# Mutating a nanobody against a periplasmic or secreted lipoprotein

The starting design is a 118-residue nanobody that sits across helices and loops of its target, a periplasmic or secreted lipoprotein. All structures and binding outcomes here are computed, not measured.

Target sequence: MSELPPIAGRQVVKALGKIGYELDRQRGSHIILRQKAYPYRRITIPDHREVAKGTLRSIIRQAGLTMAEFKTLL

Starting nanobody: EVQLVESGGGLVQPGGSLRLSCAASGFTIKNFYMSWVRQAPGKGLEWIGRISTSGSTKYNPSLKSLVTISRDNSKNTLYLQMNSLRAEDTATYYCARSVSDDAPFSYWGQGTTVTVSS

Folding the sequences together gives this model.
């Protein structure tokens, strides 16, 4: 697998917005996104300058995206 | 988890019409570009057209008058209407997901086979 670039939490939020995720709320350093349509997922994004790579992979998986799709949405 | 399941294929006579369905699960169909692609026996893939996230359609110019792509967001389902079918339309028909016009397809269905024969 190609190495993921350093990605800020807010870049992740912007990318997921392109596929229908919307801000639900922010709790401290955690941004909570949700879909208001099927499949109604809720995803938590750390509001960090660089999201840990393991956390980023988990977010991408939870969002129903492939890594290639996520990179395209950046 | 993400799945695309095509249905509606079968045997049709020349000049007939057919509507294919592609049921999507694991994602919200309206948030992705959705394409129909076909492959005739022994031939390469032929792009038919796509519907964008805004609902606008774009078609292969050679097929434009014969096909219509639509979706029903409440059923999370993509459709392909085909008219005036001829033997050369015999193929396996696939739906496919992408995030944009320029992006590769990320998921494909197993296909549904249309045979046009008298």
């Amino acid at each position: 697998m190609s190495e993921l670039p350093p990605i800020a939490g807010r870049q992740v939020v912007k990318a997921l917005g392109k596929i229908g995720y919307e801000l639900d709320r922010q709790r401290g350093s955690h941004i909570i996104l949700r879909q208001k349509a099927y499949p109604y997922r809720r995803i938590t994004i750390p509001d960090h300058r660089e999201v840990a790579k393991g956390t980023l992979r988990s977010i991408i998986r939870q969002a129903g995206l492939t890594m290639a799709e996520f990179k395209t949405l950046l | 988890e993400v799945q695309l399941v095509e249905s509606g294929g079968g045997l049709v006579q020349p000049g007939g019409s057919l509507r294919l369905s592609c049921a999507a699960s694991g994602f919200t169909i309206k948030n992705f570009y959705m394409s129909w692609v076909r492959q005739a026996p022994g031939k390469g893939l032929e792009w038919i057209g796509r519907i964008s996230t805004s609902g606008s359609t774009k078609y292969n110019p050679s097929l434009k008058s014969l096909v219509t792509i639509s979706r029903d967001n409440s059923k999370n389902t993509l459709y392909l209407q085909m008219n005036s079918l001829r033997a050369e339309d015999t193929a396996t028909y696939y739906c496919a997901r992408s995030v944009s016009d320029d992006a590769p397809f990320s998921y494909w269905g197993q296909g549904t086979t249309v045979t046009v024969s008298s």

Numbering is sequential along each chain, not an antibody scheme. In the binder's CDR1 loop, Gly26 and Thr28 hydrogen-bond to the target loop around Tyr38, while Asn31 and Phe32 lie against target Ile19. In CDR3, Arg97, Val99 and Ser106 gather around target Glu69, and Tyr107 rests on target Thr66. Each candidate mutates the template, the best binder so far.

## 1. Gly26Met

Let's talk about Gly26Met. It is predicted to help binding. Methionine keeps glycine's backbone hydrogen bonds to target Tyr38 and Arg41 and adds a side chain against target Pro39. Covering that nonpolar ring probably explains the gain. This candidate becomes the template.

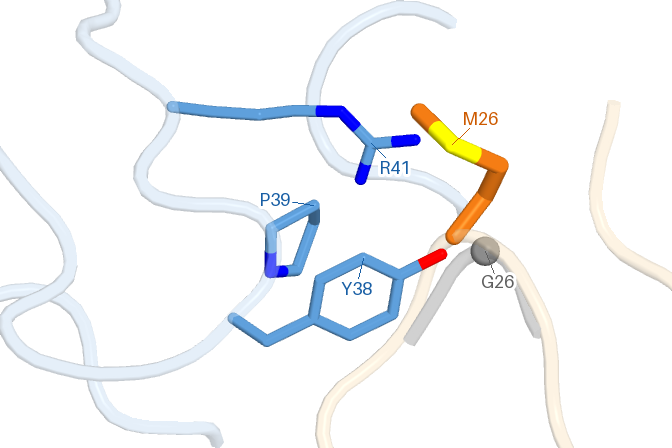
Gly26Met beside target Tyr38, Pro39 and Arg41, with the old residue gray, the new orange and the target blue. Only one of the repeated predictions is pictured each time, with dashes for its possible hydrogen bonds; only those that persist from model to model count as bonds in the text.

## 2. Met26Phe, Arg97Glu, Val99Arg, Ser106Arg

Once Met26Phe, Arg97Glu, Val99Arg and Ser106Arg are introduced, the predicted interaction weakens sharply. No reliable placement emerges. Binder Arg97 normally forms a salt bridge with target Glu69, so glutamate there could turn attraction into repulsion, though any of these mutations may contribute. The template stands.

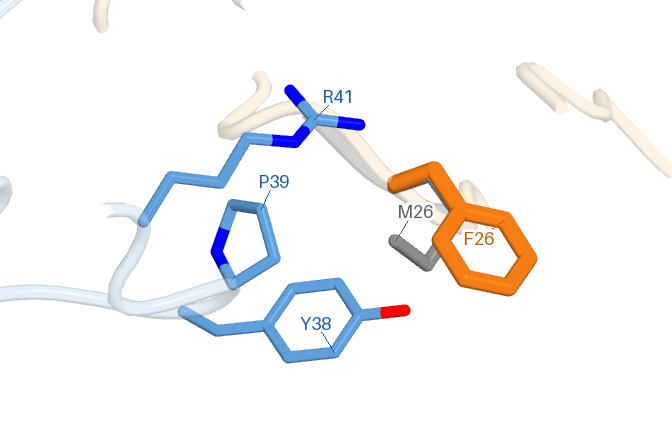
Met26Phe overlaid on the template's pose, near target Tyr38, Pro39 and Arg41.

## 3. Thr28Val, Phe32Ser, Tyr107Val

From what the model says, Thr28Val, Phe32Ser and Tyr107Val together likely diminish binding greatly. The binder's position becomes uncertain. Valine lacks the hydroxyl that threonine offers target Tyr38's backbone, and the two lost rings had covered target Ile19, Leu65 and Thr66. Any of these losses could matter, and the template stays.

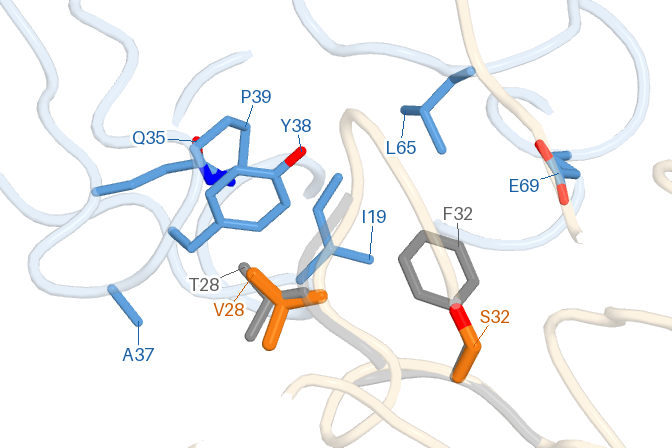
Thr28Val and Phe32Ser overlaid on the template's pose, near target Ile19, Tyr38 and Leu65.

## 4. Met26Gly, Asn31Phe, Val99Leu, Ser106His

Basically, combining Met26Gly, Asn31Phe, Val99Leu and Ser106His pushes predicted binding far downward. The model finds no convincing arrangement. Glycine gives up the side chain that reaches target Pro39, and the larger residues might crowd target Ile19 or Glu69. None is carried forward.

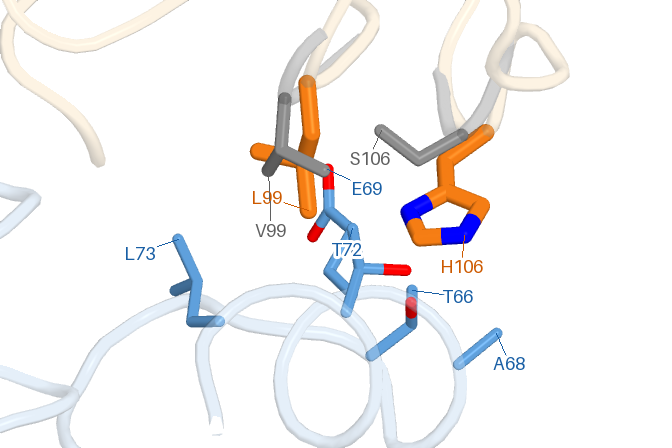
Val99Leu and Ser106His overlaid on the template's pose, near target Thr66, Glu69 and Thr72.

## 5. Ala103Gly

All told, the Ala103Gly variant is expected to bind much more weakly. Binder Ala103 has no lasting contact with the target, and the variant cannot be placed reliably, so contacts do not explain the drop. Glycine may loosen CDR3 in this particular sequence. The template is unchanged.

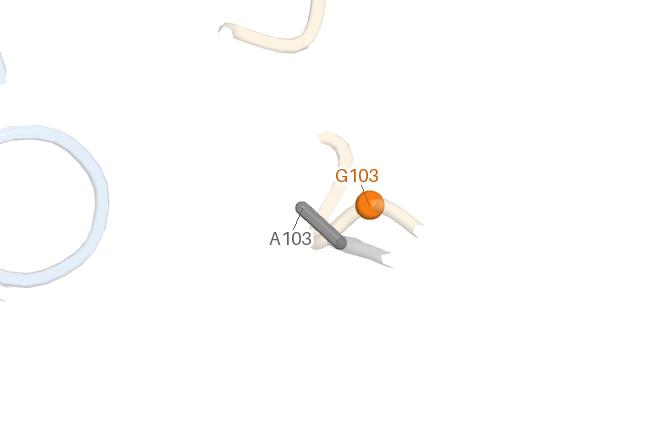
Ala103Gly, with no target residue near enough to draw.

## 6. Lys30Ala, Asn31Leu, Ala103Gly, Tyr107Lys

Let's talk about Lys30Ala, Asn31Leu, Ala103Gly and Tyr107Lys. Together they help predicted binding, and all enter the template. Binder position 30 stays free of stable contacts. Leu31 gives up asparagine's hydrogen bond to target Ile19, only brushing that residue and target Ala37. Binder Gly103 grazes target Thr72, and Lys107 takes over tyrosine's place against target Thr66. Binder Ser106 now meets that threonine too, while Phe32 leaves target Leu65.

These mixed changes do not clearly explain the gain. Ala103Gly, damaging alone, is accommodated here, which suggests that its effect depends on the surrounding sequence.

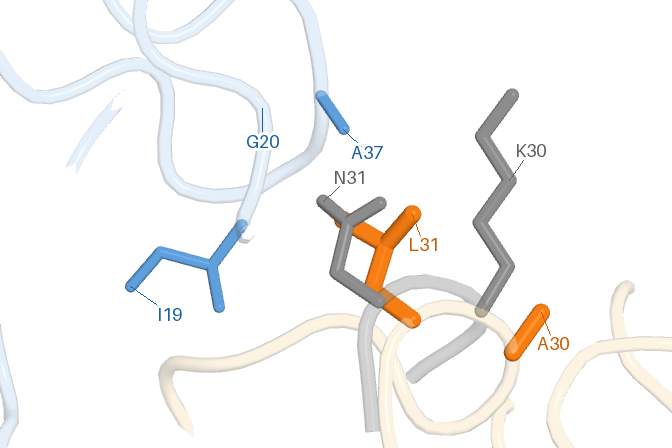
Asn31Leu and Lys30Ala with target Ile19, Gly20 and Ala37.

## 7. Thr28Glu, Pro104Tyr, Ser106Tyr

Once Thr28Glu, Pro104Tyr and Ser106Tyr are introduced, the modelled interaction weakens greatly. No dependable pose remains. Glutamate cannot donate threonine's hydrogen bond to target Tyr38, and two tyrosines may be too bulky where proline and serine lie beside the target helix around Glu69. The template is kept.

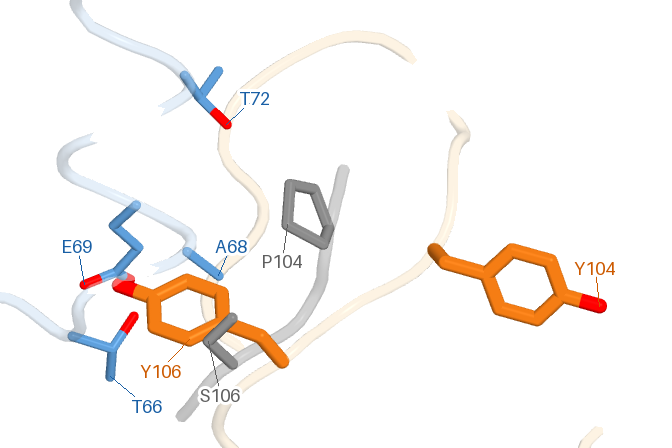
Pro104Tyr and Ser106Tyr overlaid on the template's pose, near target Thr66, Ala68, Glu69 and Thr72.

## 8. Val99Gly

According to the model, Val99Gly likely diminishes binding severely. Binder Val99 nestles against target Glu69, Thr72 and Leu73, whereas the variant has no settled placement. Removing the branched side chain probably sacrifices this packing and may also make the loop floppier. Valine stays.

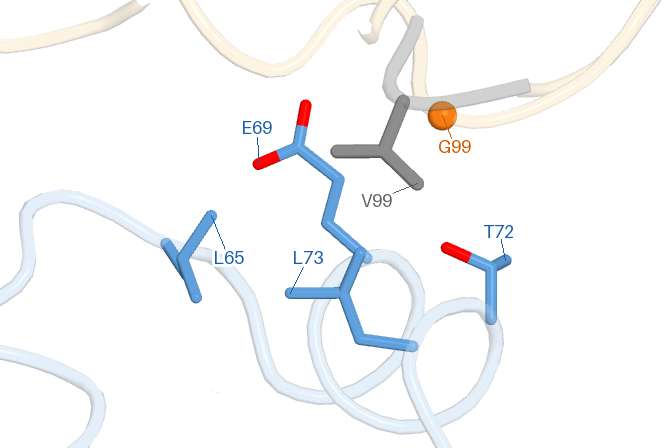
Val99Gly with target Leu65, Glu69, Thr72 and Leu73.

## 9. Met34Leu

Basically, Met34Leu leaves predicted binding about where it is. Neither side chain engages the target steadily, consistent with a conservative swap outside the interface. A backbone-to-backbone hydrogen bond appears between binder Thr28 and target Tyr38 without evident benefit. The template retains Met34.

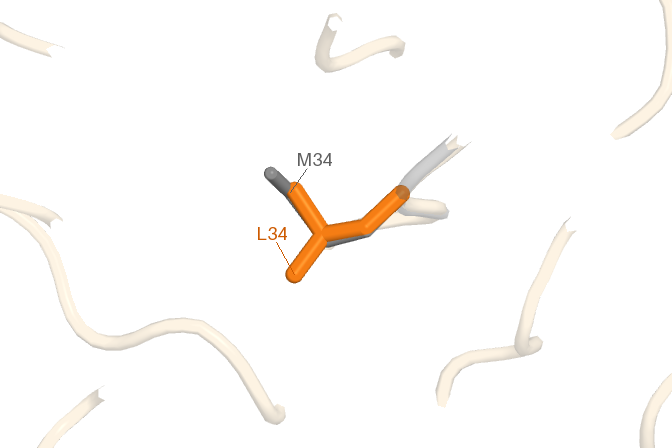
Met34Leu, with no target residue within drawing range.

## 10. Met26Gln

All told, the Met26Gln variant is predicted to bind far more weakly. Its docking is uncertain, although glutamine could in principle make the same backbone hydrogen bonds. Being similar in length but polar, it probably suits target Pro39 poorly, supporting a nonpolar role for methionine. Met26 stays.

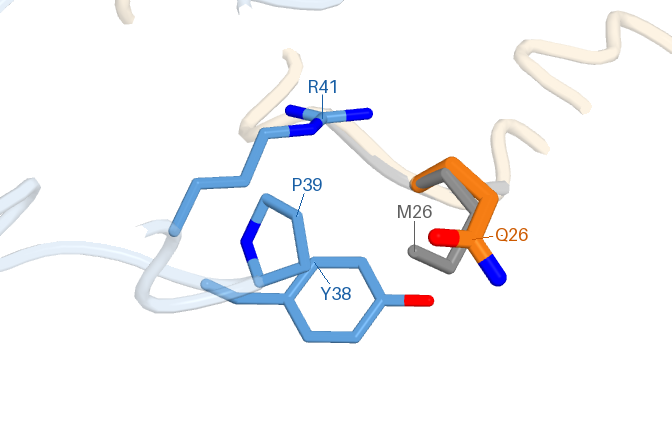
Met26Gln overlaid on the template's pose, near target Tyr38, Pro39 and Arg41.

## 11. Ser98Ala, Asp102Lys, Phe105Met

Let's talk about Ser98Ala, Asp102Lys and Phe105Met. As a set they help computed binding and are carried forward. None of the old residues holds a target contact, and of the new ones only Ala98 skims target Glu69. Elsewhere, binder Pro104 settles against target Ala68 and Thr72, while binder Phe32 and Val99 lose their packing with target Ile19 and Thr72, respectively. The gain may come indirectly from a reshaped CDR3, with no single mutation isolated.

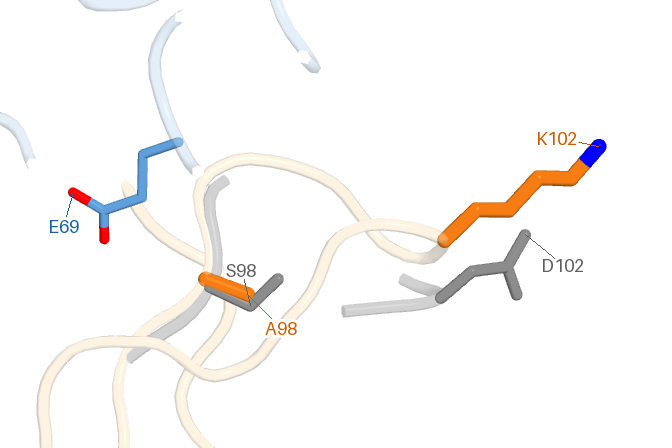
Ser98Ala and Asp102Lys with target Glu69.

## 12. Leu31Tyr

Once Leu31Tyr is introduced, the predicted interaction strengthens. Where leucine makes only glancing contact, tyrosine lies against target Ile19 and Gly20. Its broad ring plausibly suits the surface left open by glycine's lack of a side chain. Binder Thr28 gains contact with target Ala37, and binder Phe32 and Val99 recover their lost packing as Pro104 gives up its own. Tyr31 joins the template.

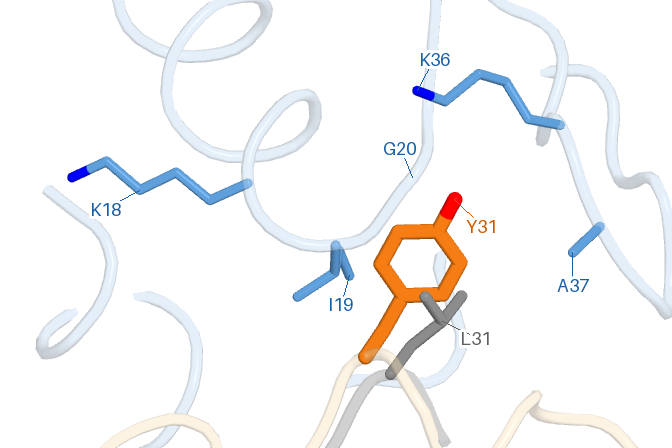
Leu31Tyr with target Lys18, Ile19, Gly20, Lys36 and Ala37.

## 13. Arg97Tyr

From what the model says, Arg97Tyr likely diminishes binding drastically. Arginine supplies a hydrogen bond to target Gly64's backbone and the salt bridge to target Glu69. Uncharged, rigid tyrosine yields no trustworthy pose, probably because it cannot reproduce that pairing. Arg97 is retained.

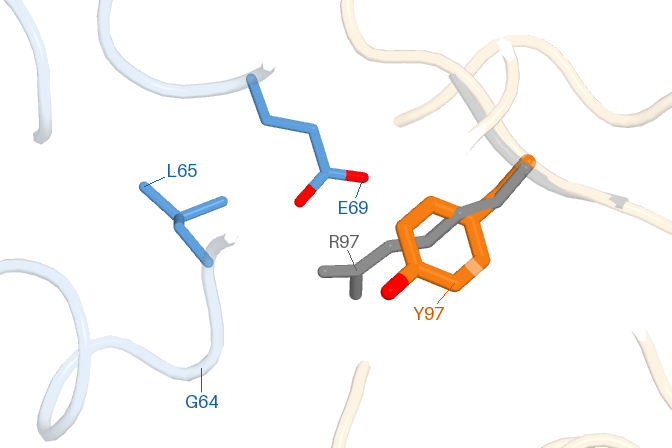
Arg97Tyr overlaid on the template's pose, near target Gly64, Leu65 and Glu69.

## 14. Met26Leu, Thr28Met, Tyr31Leu, Val99Ser

Basically, combining Met26Leu, Thr28Met, Tyr31Leu and Val99Ser pushes expected binding steeply downward. The complex is left poorly defined. The binder loses its hydroxyl facing target Tyr38, its ring over target Gly20 and its nonpolar group beside target Leu73. These losses may add up, so Leu26 cannot be judged separately. The template stands.

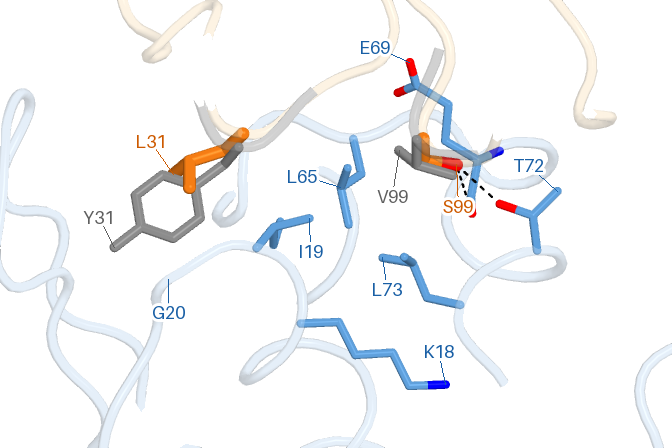
Val99Ser and Tyr31Leu with target Ile19, Gly20, Glu69, Thr72 and Leu73.

## 15. Met26Gly, Ala30Ile, Tyr31Phe, Ser106Thr

All told, the variant with Met26Gly, Ala30Ile, Tyr31Phe and Ser106Thr is predicted to bind much more weakly. Binder Gly26 keeps the backbone hydrogen bonds but loses target Pro39, and binder Ile30 makes no stable contact. Phe31 covers target Ile19, Gly20 and Ala37, while Thr106 trades packing against target Thr66 and Glu69 for a hydrogen bond to the former. Lost packing is a plausible cause, though no mutation is isolated. None is kept.

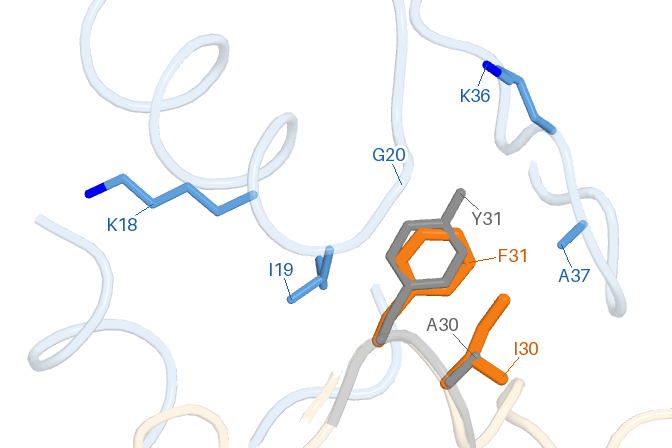
Tyr31Phe and Ala30Ile with target Ile19, Gly20 and Ala37.

## 16. Thr28Ile

Let's talk about Thr28Ile. It hurts predicted binding badly. Isoleucine still touches target Ala37 but loses threonine's hydrogen bond to target Tyr38's backbone, and binder Met26 loses its own bond to that residue. The hydroxyl therefore seems to align this stretch of CDR1 in a way nonpolar bulk cannot. Thr28 stays.

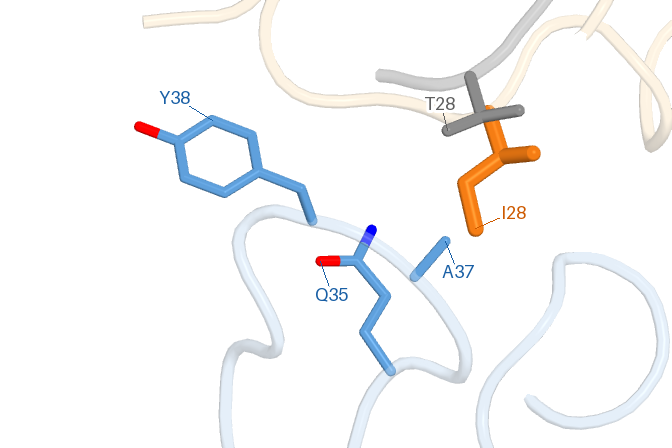
Thr28Ile with target Gln35, Ala37 and Tyr38.

## The resulting design and what the target wants

Candidate 12 is the best overall, with a confidently modelled interface and far better predicted binding than the start. It carries Gly26Met, Lys30Ala, Asn31Tyr, Ser98Ala, Asp102Lys, Ala103Gly, Phe105Met and Tyr107Lys.

Final sequence: EVQLVESGGGLVQPGGSLRLSCAASMFTIAYFYMSWVRQAPGKGLEWIGRISTSGSTKYNPSLKSLVTISRDNSKNTLYLQMNSLRAEDTATYYCARAVSDKGPMSKWGQGTTVTVSS

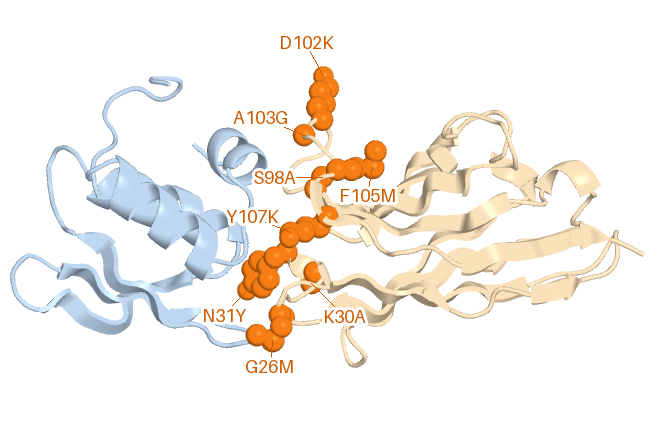
The final complex, with the target pale blue, the binder pale orange and side chains changed from the start as orange spheres.

In binder CDR1, the predictions favor a flexible nonpolar methionine at 26 against target Pro39, a small hydrogen-bonding threonine at 28 for target Tyr38's backbone, and an aromatic tyrosine at 31 over target Ile19 and Gly20. In CDR3, they favor positively charged arginine at 97 for target Gly64 and Glu69, and compact, nonpolar valine at 99 against the target helix. Binder Phe32, Ser106 and Lys107 also line the interface, but their preferences are less certain because they change only in combinations.

The predictions argue against glycine or glutamine at binder position 26, losing the hydroxyl at 28, removing the positive charge at 97, or stripping the side chain from 99. Bulky residues at 106 appear only in much poorer combinations, and glycine at 103 should be judged together with its surrounding sequence.